Editing a nanobody against a Treponema anti-sigma factor antagonist

A lone tyrosine stands out at this site on the Treponema anti-sigma factor antagonist. It sits in a loop just ahead of a pair of serines, near a helix that carries both nonpolar and polar side chains.

Target sequence: MTITENKSSNSLELVISGRLDTGTAPELEAKLKQIDKDTQTLYLNLQNIQYISSAGLRVVLLAHKLMLPTGGKMIIRSPSAFTKQVLEATGMDSILTVE

Starting nanobody (VHH): QVQLVESGGGLVQAGGSLRLSCAVSGRTSGIKVMGWFRQAPGKEREFVATIFLSRGIALYADSVKGRFTISRDTAKNMVFLQMNSLKIEDTALYYCAVSKDNLNVLDSEDGPDEYWGQGTQVTVSS

This is the structural model for those sequences.
């Protein structure tokens, strides 16, 4: 798994590649906990994610929750067809913003 | 406490069909996800099929898509796996599992509020 950061004045995009599973989710979680508190919009770009597990889903939910206290927003970009099905099956598509 | 008992396994010729059943008992309120997994000798347990109850959406492993169908009977607290066009590589110990956590896709034994059965053997011969 690799994470590329694209930062602007009030937004951060994390481009995540590979697998988001039990072995790799802790790395994303650590990155999320270091996000500048001034961030207004967090993008999780999943276009290069081939697999997402229960552990990965929990970290995505964590990203959403971390933005709420600051009045910020988390947006998912470019999920695969399989990832969309997982989000729909779990009901997360009603909570999360997907572009 | 949730208890799961699988049945319907057995010996079947390649190309044949079997229907696995899983009876779910105990504190069954709040179950949100049900699924089937399998483990062949010397291999890790792998995902076969999962059904998410709130939306009625089923997910399948690519290796079984089009051949296997997961379903449930809510009134009887049962989950089923219809297995058609069986292949020798489908030989495994098949486990039923459930979770009370709607974010649990039943992809590991250590997920929150997961309950697992003892398994039923399916053997496919040529």
């Amino acid at each position: 798994m690799t994470i590329t950061e694209n930062k602007s004045s009030n937004s951060l995009e994390l481009v995540i590649s590979g697998r988001l599973d039990t072995g790799t989710a802790p790395e994303l979680e650590a990155k999320l906990k270091q996000i500048d508190k001034d961030t207004q919009t967090l993008y999780l770009n999943l276009q290069n994610i081939q697999y997402i597990s229960s552990a990965g889903l929990r970290v995505v939910l964590l990203a959403h929750k971390l933005m709420l206290p600051t009045g910020g927003k988390m947006i998912i970009r470019s999920p695969s067809a399989f990832t969309k099905q997982v989000l729909e099956a779990t009901g997360m598509d009603s909570i999360l913003t997907v572009e | 406490q949730v208890q799961l008992v699988e049945s319907g396994g057995g010996l079947v010729q390649a190309g044949g069909s079997l229907r696995l059943s899983c009876a779910v008992s105990g504190r069954t309120s709040g179950i949100k996800v049900m699924g089937w997994f399998r483990q062949a000798p010397g291999k890790e347990r792998e995902f076969v099929a999962t059904i998410f109850l709130s939306r009625g959406i089923a997910l399948y492993a690519d290796s079984v898509k089009g051949r296997f169908t997961i379903s449930r009977d809510t009134a009887k607290n049962m989950v089923f796996l219809q297995m058609n066009s069986l292949k020798i590589e489908d030989t495994a110990l098949y486990y039923c599992a459930v979770s009370k956590d709607n974010l649990n896709v039943l992809d590991s034994e250590d997920g929150p509020d997961e309950y697992w059965g003892q398994g039923t053997q399916v053997t496919v011969s040529s």

Numbering is sequential along each chain and follows no antibody scheme. Every structure and every change in binding described here is computed rather than measured.

At the start, the binder's CDR2 loop lies against target Q85, E88, A89 and T90, while its CDR3 loop reaches target S53, S54, R58, T90 and M92. Each candidate is built on the baseline, the best design so far, and compared with it. Edits always name binder residues.

Candidate 1. The sequence containing R55Y and D107Y is predicted to bind the target more loosely. In the baseline, CDR2 R55 hydrogen-bonds to the backbone of target E88 and forms a salt bridge with target D93, while CDR3 D107 hydrogen-bonds to target S53 and the backbone of target S54. The tyrosines remove both charges and add bulk, which may disrupt these polar contacts. The candidate has no reliable bound structure, and the baseline stays.

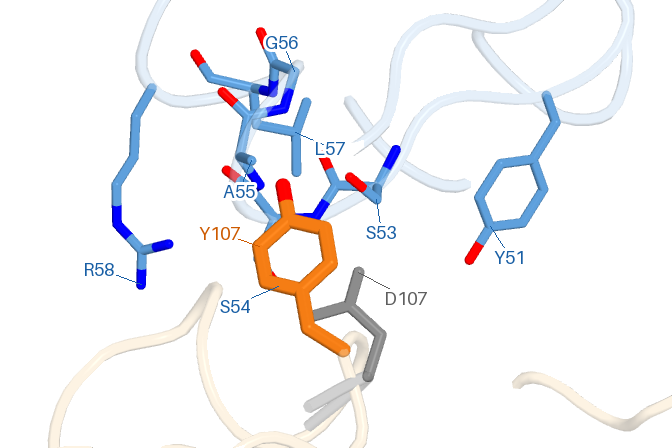
D107Y overlaid on the baseline pose near target Y51, S53 and S54, with the old side chain gray, the new one orange and target residues blue. Throughout, dashed lines are the polar contacts of just the one model drawn; the description keeps to bonds found in a majority of the models.

Candidate 2. Binding after L59Y, L103K and D107K is predicted to be weaker. CDR2 L59 normally rests against target Q85, and CDR3 L103 against target M92. One lysine brings charge to a nonpolar contact, and the other replaces a hydrogen-bond acceptor with a donor beside the target serines. Either could be costly, but the new pose is too uncertain to tell. The edits are dropped.

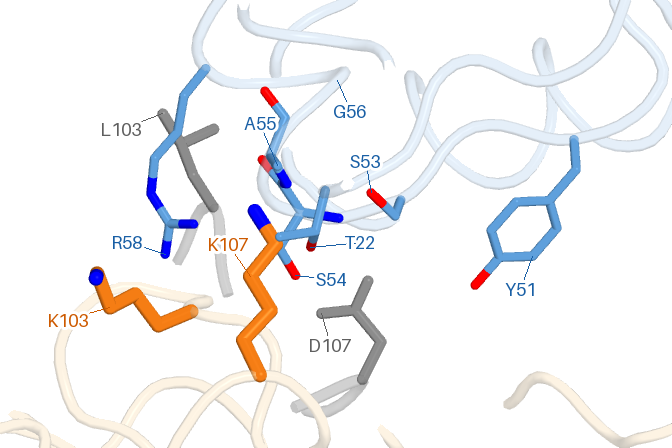
L103K and D107K overlaid on the baseline pose, with target T22, S53, S54 and R58.

Candidate 3. For the S54T, R55K and D107S variant, predicted affinity falls relative to the baseline. The binder's own S54, in CDR2, only grazes target A89, and lysine preserves the charge at binder position 55. Serine at 107 is neutral and shorter than aspartate, so it may fail to hold the target serines. No dependable pose confirms this, and nothing is kept.

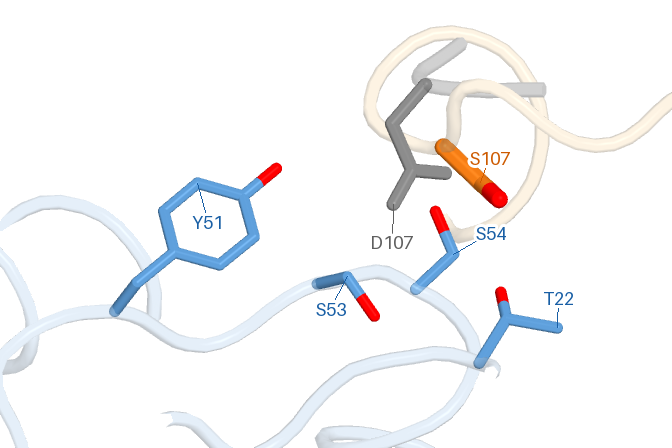
D107S overlaid on the baseline pose, with target T22, Y51, S53 and S54.

Candidate 4. Introduced into this binder, I57L, D101L and L103F are a predicted setback for binding. CDR2 I57 lies against target E88 and A89 in the baseline, and CDR3 D101 pairs with target R58. The edits remove that acid and reshape the side chains at 57 and 103. The candidate cannot be placed with confidence, so the cause stays open and the baseline stands.

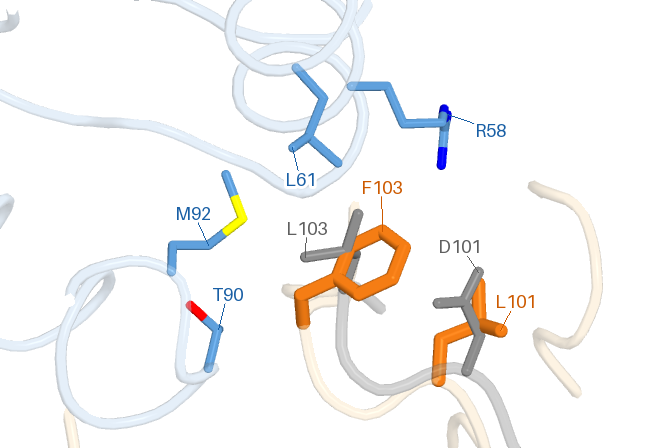
L103F and D101L beside target R58, L61, T90 and M92.

Candidate 5. As a result of F52S, L103F and G111Q, computed affinity decreases. CDR2 F52 covers target A89 and T90, whereas CDR3 G111 has no lasting contact. Serine plausibly gives up the ring's packing surface, and phenylalanine may fit less well than leucine beside target M92. The new contacts are unresolved, and the edits are discarded.

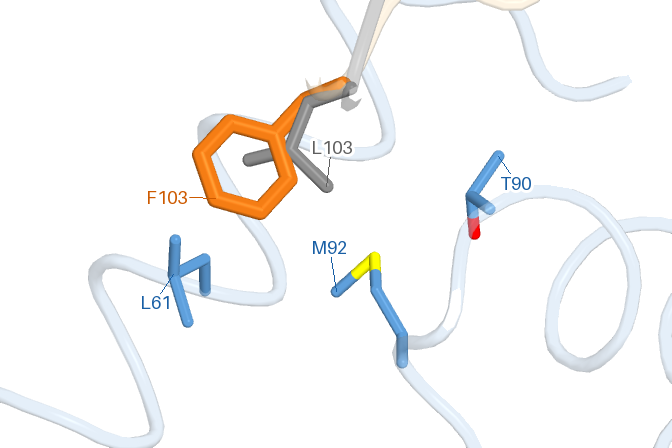
L103F beside target L61, T90 and M92.

Candidate 6. The sequence containing F52D, I57V and D107A is expected to bind more loosely. It puts an acid where the binder's ring met target A89 and T90, trims the neighbouring isoleucine, and removes the carboxylate that engaged the target serines. Each is a plausible loss, though no trustworthy pose emerges. The starting design remains the baseline.

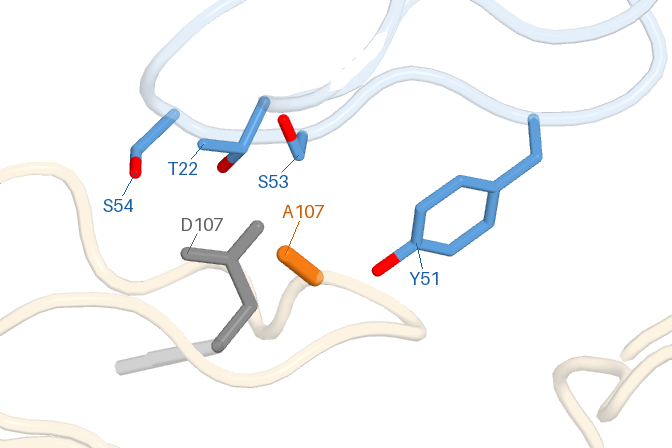
D107A beside target T22, Y51, S53 and S54.

Candidate 7. Binding after F52Y, G56D and V105Q is predicted to be stronger. In CDR2, Y52 keeps the aromatic contact with target A89 and T90, and position 56 still has no steady partner. CDR3 Q105 retains valine's contact with target S53 and its backbone hydrogen bond to target S54. It also reaches target L57 and hydrogen-bonds to the backbone of target I52. The longer, polar side chain is a likely contributor, though it is not tested alone. All three edits enter the baseline.

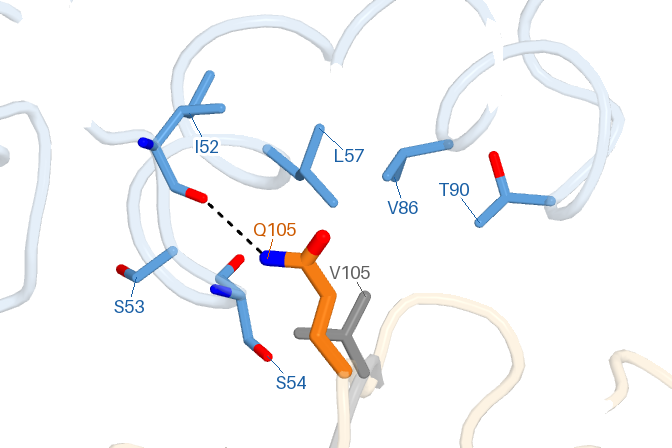
V105Q among target I52, S53, S54, L57 and V86.

Candidate 8. For the D101E, N104D and D110S variant, modelled affinity falls. In the baseline's CDR3, D101 and D110 both form salt bridges with target R58, and N104 brushes target S54. Lengthening one acid, removing another and adding a third may upset this arrangement, but the bound geometry is uncertain. The baseline is unchanged.

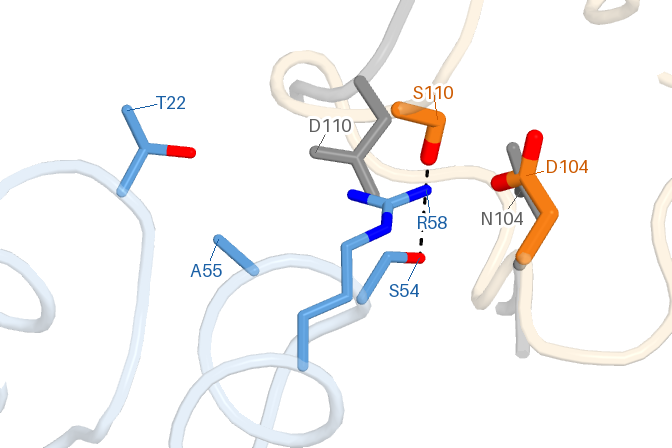
D110S and N104D near target T22, S54, A55 and R58.

Candidate 9. Introduced together, R55Y, L103F and N104L are a large setback for predicted binding. Binder R55 engages target E88, G91 and D93 in the baseline, and binder L103 lies against target T90 and M92. Rings may fit these spots poorly, and leucine at 104 removes a polar group near target S54. No convincing pose separates these possibilities, and the edits are dropped.

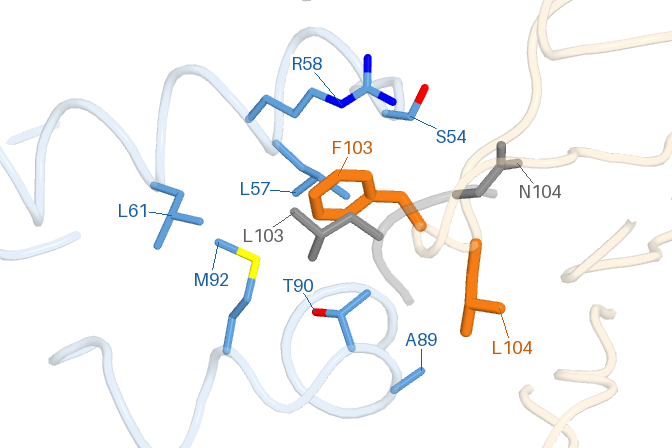
L103F and N104L near target S54, L61, T90 and M92.

Candidate 10. As a result of I57L and S108P, predicted affinity decreases. Leucine moves the branch point of the CDR2 side chain that touches target E88 and A89. Proline restricts the CDR3 backbone at a position with no stable contact. The candidate has no reliable placement, and the contacts do not explain the loss. Neither edit is kept.

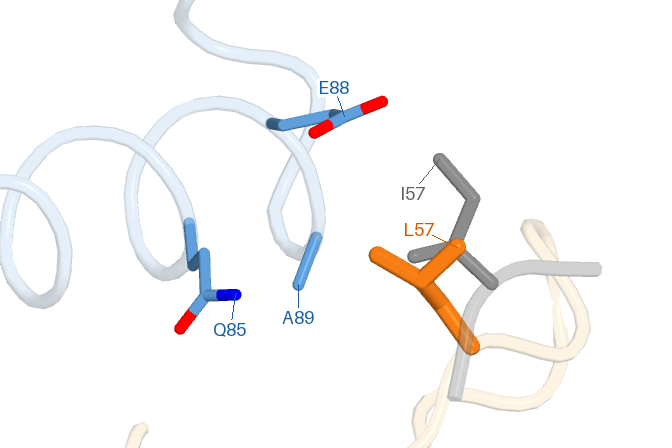
I57L beside target Q85, E88 and A89.

Candidate 11. The sequence containing Y52P, L103Q and D107P is predicted to bind far more loosely. It removes the ring over target A89 and T90, makes the side chain beside target M92 polar, and deletes the acid that hydrogen-bonds to target Y51 and S54 in this baseline. The prolines could also distort both binder loops, although the structure is too uncertain to show it. The baseline stays.

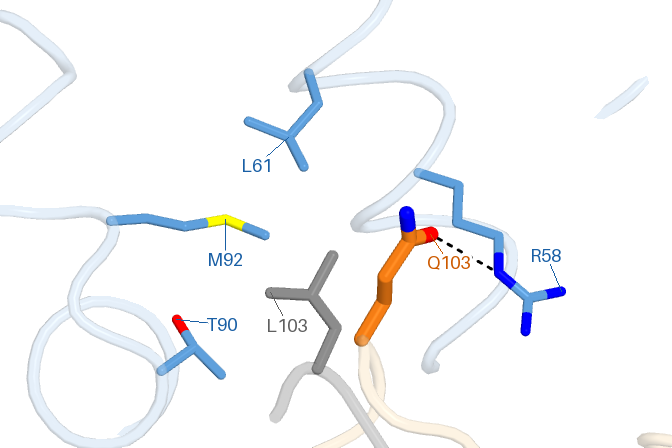
L103Q near target R58, L61, T90 and M92.

Candidate 12. Binding after S108P and D110G is predicted to be much stronger. Where serine had no steady partner, CDR3 P108 sits against target R19, D21 and Y51. Binder G110 gives up the salt bridge to target R58 and hydrogen-bonds through its backbone to target T22. The framework joins in: binder E44 forms a salt bridge with target R19, the backbone of binder R45 bonds to the same arginine, and binder F47 meets target Y51. CDR2 loses some packing on target E88 and T90, along with its salt bridge to target D93. A rigid proline near a flexible glycine may reshape CDR3 and let the binder settle differently. Since S108P also appears in candidate 10, its companion edit seems to matter. Both edits enter the baseline.

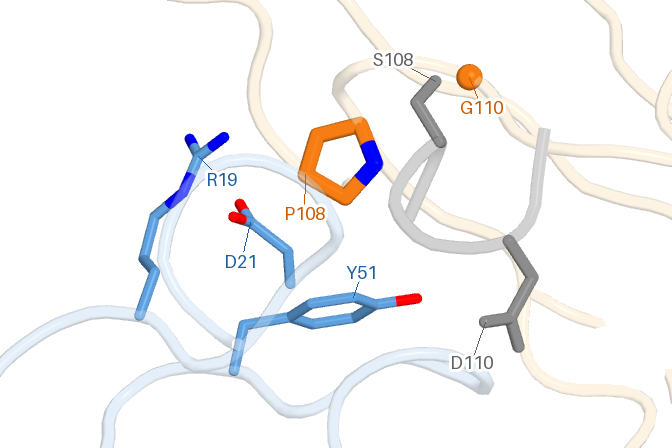
D110G and S108P near target R19, D21 and Y51, with the earlier binder overlaid on the candidate's pose.

Candidate 13. For the Q105M, L106V and D107N variant, computed affinity falls sharply. In the baseline, binder Q105 hydrogen-bonds to target Y51, I52 and S54, whereas methionine holds no steady contact. Binder position 106 trades a backbone hydrogen bond to target Y51 for packing against target F82. Binder N107 loses aspartate's bonds to target T22 and S53, and the framework releases target R19. The polar network in CDR3 appears to position the wider interface. The edits are discarded.

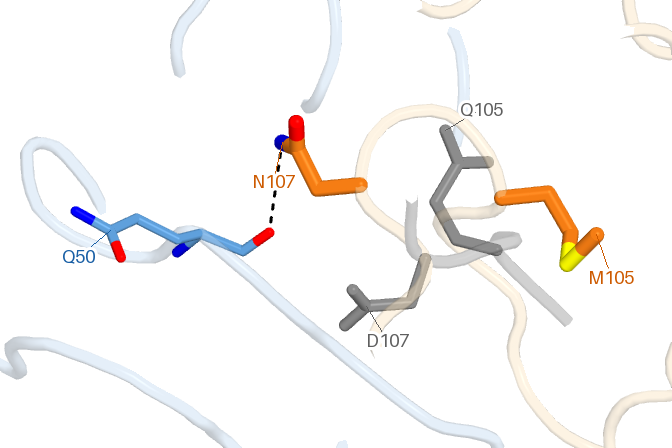
Q105M and D107N with target Q50, the earlier binder overlaid on the candidate's pose.

Candidate 14. Introduced into the baseline, I57L and D107N are a major predicted setback for binding. Binder L57 keeps the contact with target A89 and adds target E88. Binder N107 avoids aspartate's like-charge approach to target D21, yet it leaves target T22 and S53 and only skims target R19. Binder L103, N104 and Q105 lose contacts too. This suggests that the carboxylate's hydrogen bonds outweigh the repulsion, although I57L may share the blame. Neither edit is kept.

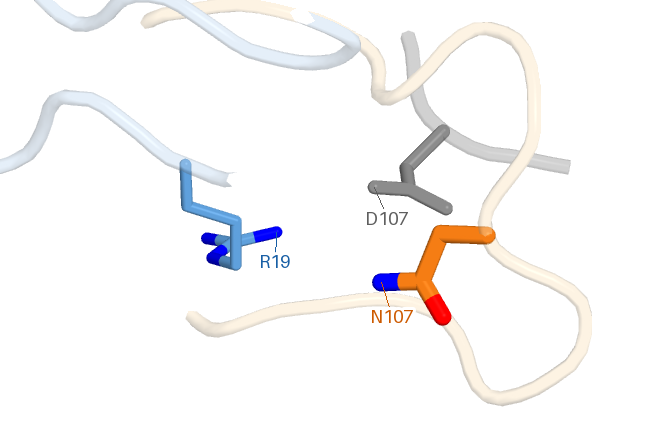
D107N with target R19, the earlier binder overlaid on the candidate's pose.

Candidate 15. As a result of Y52F, Q105A and E109W, expected affinity decreases greatly. Binder F52 still covers target A89 and regains target T90, while CDR3 W109 makes only glancing contact with target R19 and D21. Binder A105 preserves the backbone bonds to target S54 but loses target Y51, I52 and V86, which suggests that glutamine's side chain matters. Other contacts go as well, including binder R45 with target R19. The baseline stands.

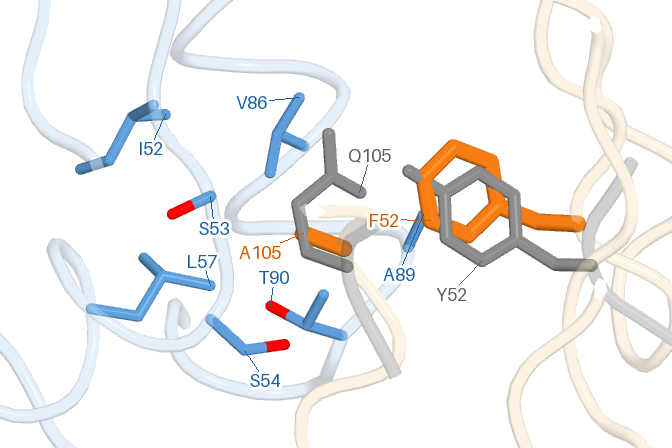
Q105A and Y52F among target I52, S53, S54, V86, A89 and T90.

Candidate 16. The sequence containing R55K, N102P and E109S is predicted to bind more tightly. CDR2 K55 keeps arginine's bond to the backbone of target E88, and also touches target A89 and bonds to its backbone. CDR3 S109 removes a negative charge near target D21, probably easing repulsion. Position 102 has no steady contact before or after, so proline may act through loop shape. Binder L103 shifts from target S54 to T90, and binder N104 bonds to target S54, while binder D101 lets go of target S54 and R58. No single edit can be credited, and all three enter the baseline.

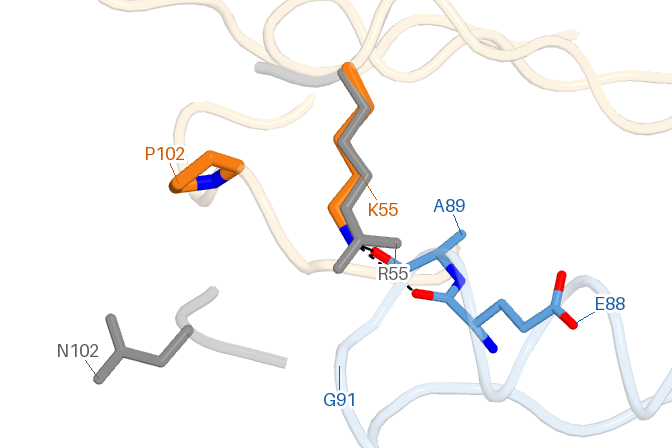
R55K and N102P with target E88, A89 and G91.

Candidate 17. Binding after L59H and D107S is predicted to be much weaker. CDR2 L59 now lies against target F82, Q85 and V86, a largely nonpolar patch that may suit histidine poorly. Serine at 107 is probably unable to span target T22 and S53 as aspartate does. No reliable pose is available to check either idea, and the edits are dropped.

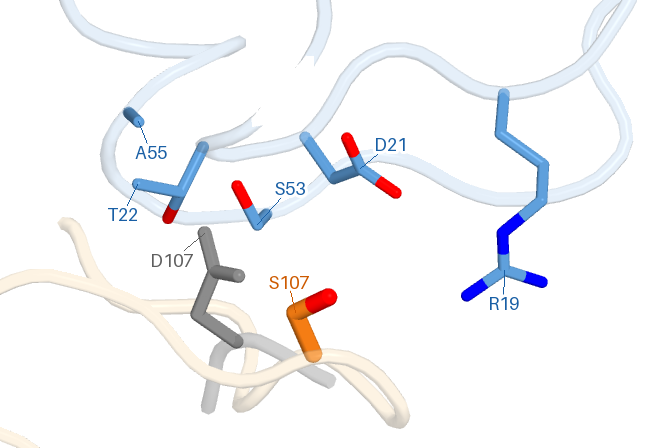
D107S near target R19, D21, T22 and S53.

Candidate 18. For the L103T, L106F and D107L variant, predicted affinity falls steeply. Threonine shortens the side chain against target T90, and phenylalanine adds bulk where the binder's backbone bonds to target Y51. Leucine at 107 resembles aspartate in shape, but its side chain cannot hydrogen-bond to target T22 or S53. The new geometry is unresolved, and the baseline stays.

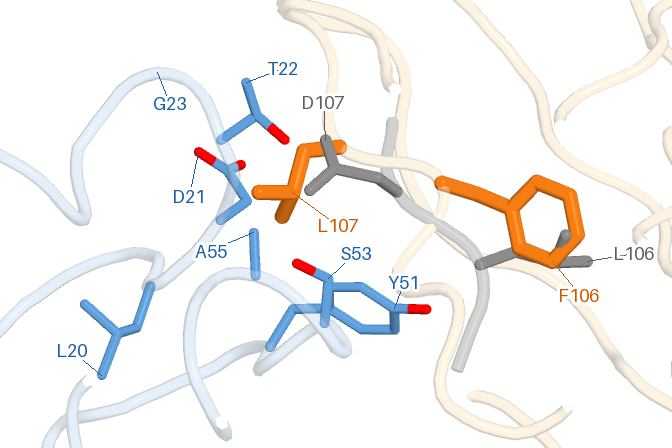
D107L and L106F overlaid on the baseline pose, with target D21, T22, Y51 and S53.

The best design is candidate 16, which carries F52Y, R55K, G56D, N102P, V105Q, S108P, E109S and D110G. It is predicted to bind far better than the starting nanobody, and its interface is modelled with confidence.

Final sequence: QVQLVESGGGLVQAGGSLRLSCAVSGRTSGIKVMGWFRQAPGKEREFVATIYLSKDIALYADSVKGRFTISRDTAKNMVFLQMNSLKIEDTALYYCAVSKDPLNQLDPSGGPDEYWGQGTQVTVSS

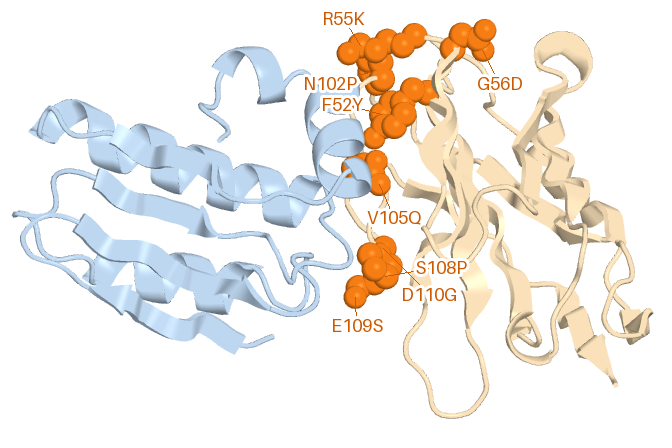
The whole final complex, with the target pale blue, the binder pale orange and side chains that differ from the start as orange spheres.

The predictions favor a binder whose CDR3 hydrogen-bonds along target Y51 to S54 and extends to the target loop holding R19, D21 and T22. They favor a long polar side chain, glutamine, at binder position 105, supported by N104 and the backbone of L106. At 107 they favor aspartate, which bonds to target T22 and S53. Every candidate that replaces it fares worse, though always alongside other edits. Proline at 108 paired with glycine at 110 accompanies the largest gain, with framework E44, R45 and F47 engaging target R19 and Y51. A small neutral residue appears to suit binder position 109, near target D21.

Along the target helix from F82 to T90, the predictions favor an aromatic ring at binder position 52, leucines at 59 and 103, and a basic side chain at 55 that donates hydrogen bonds to the target backbone. Salt bridges to target R58 and D93 appear expendable. The changes to avoid, judged from grouped edits, are replacing binder D107, making 105 nonpolar, removing the ring at 52, putting tyrosine at 55, and exchanging binder I57, L59 or L103, where even similar side chains appear only in candidates with weaker predicted binding.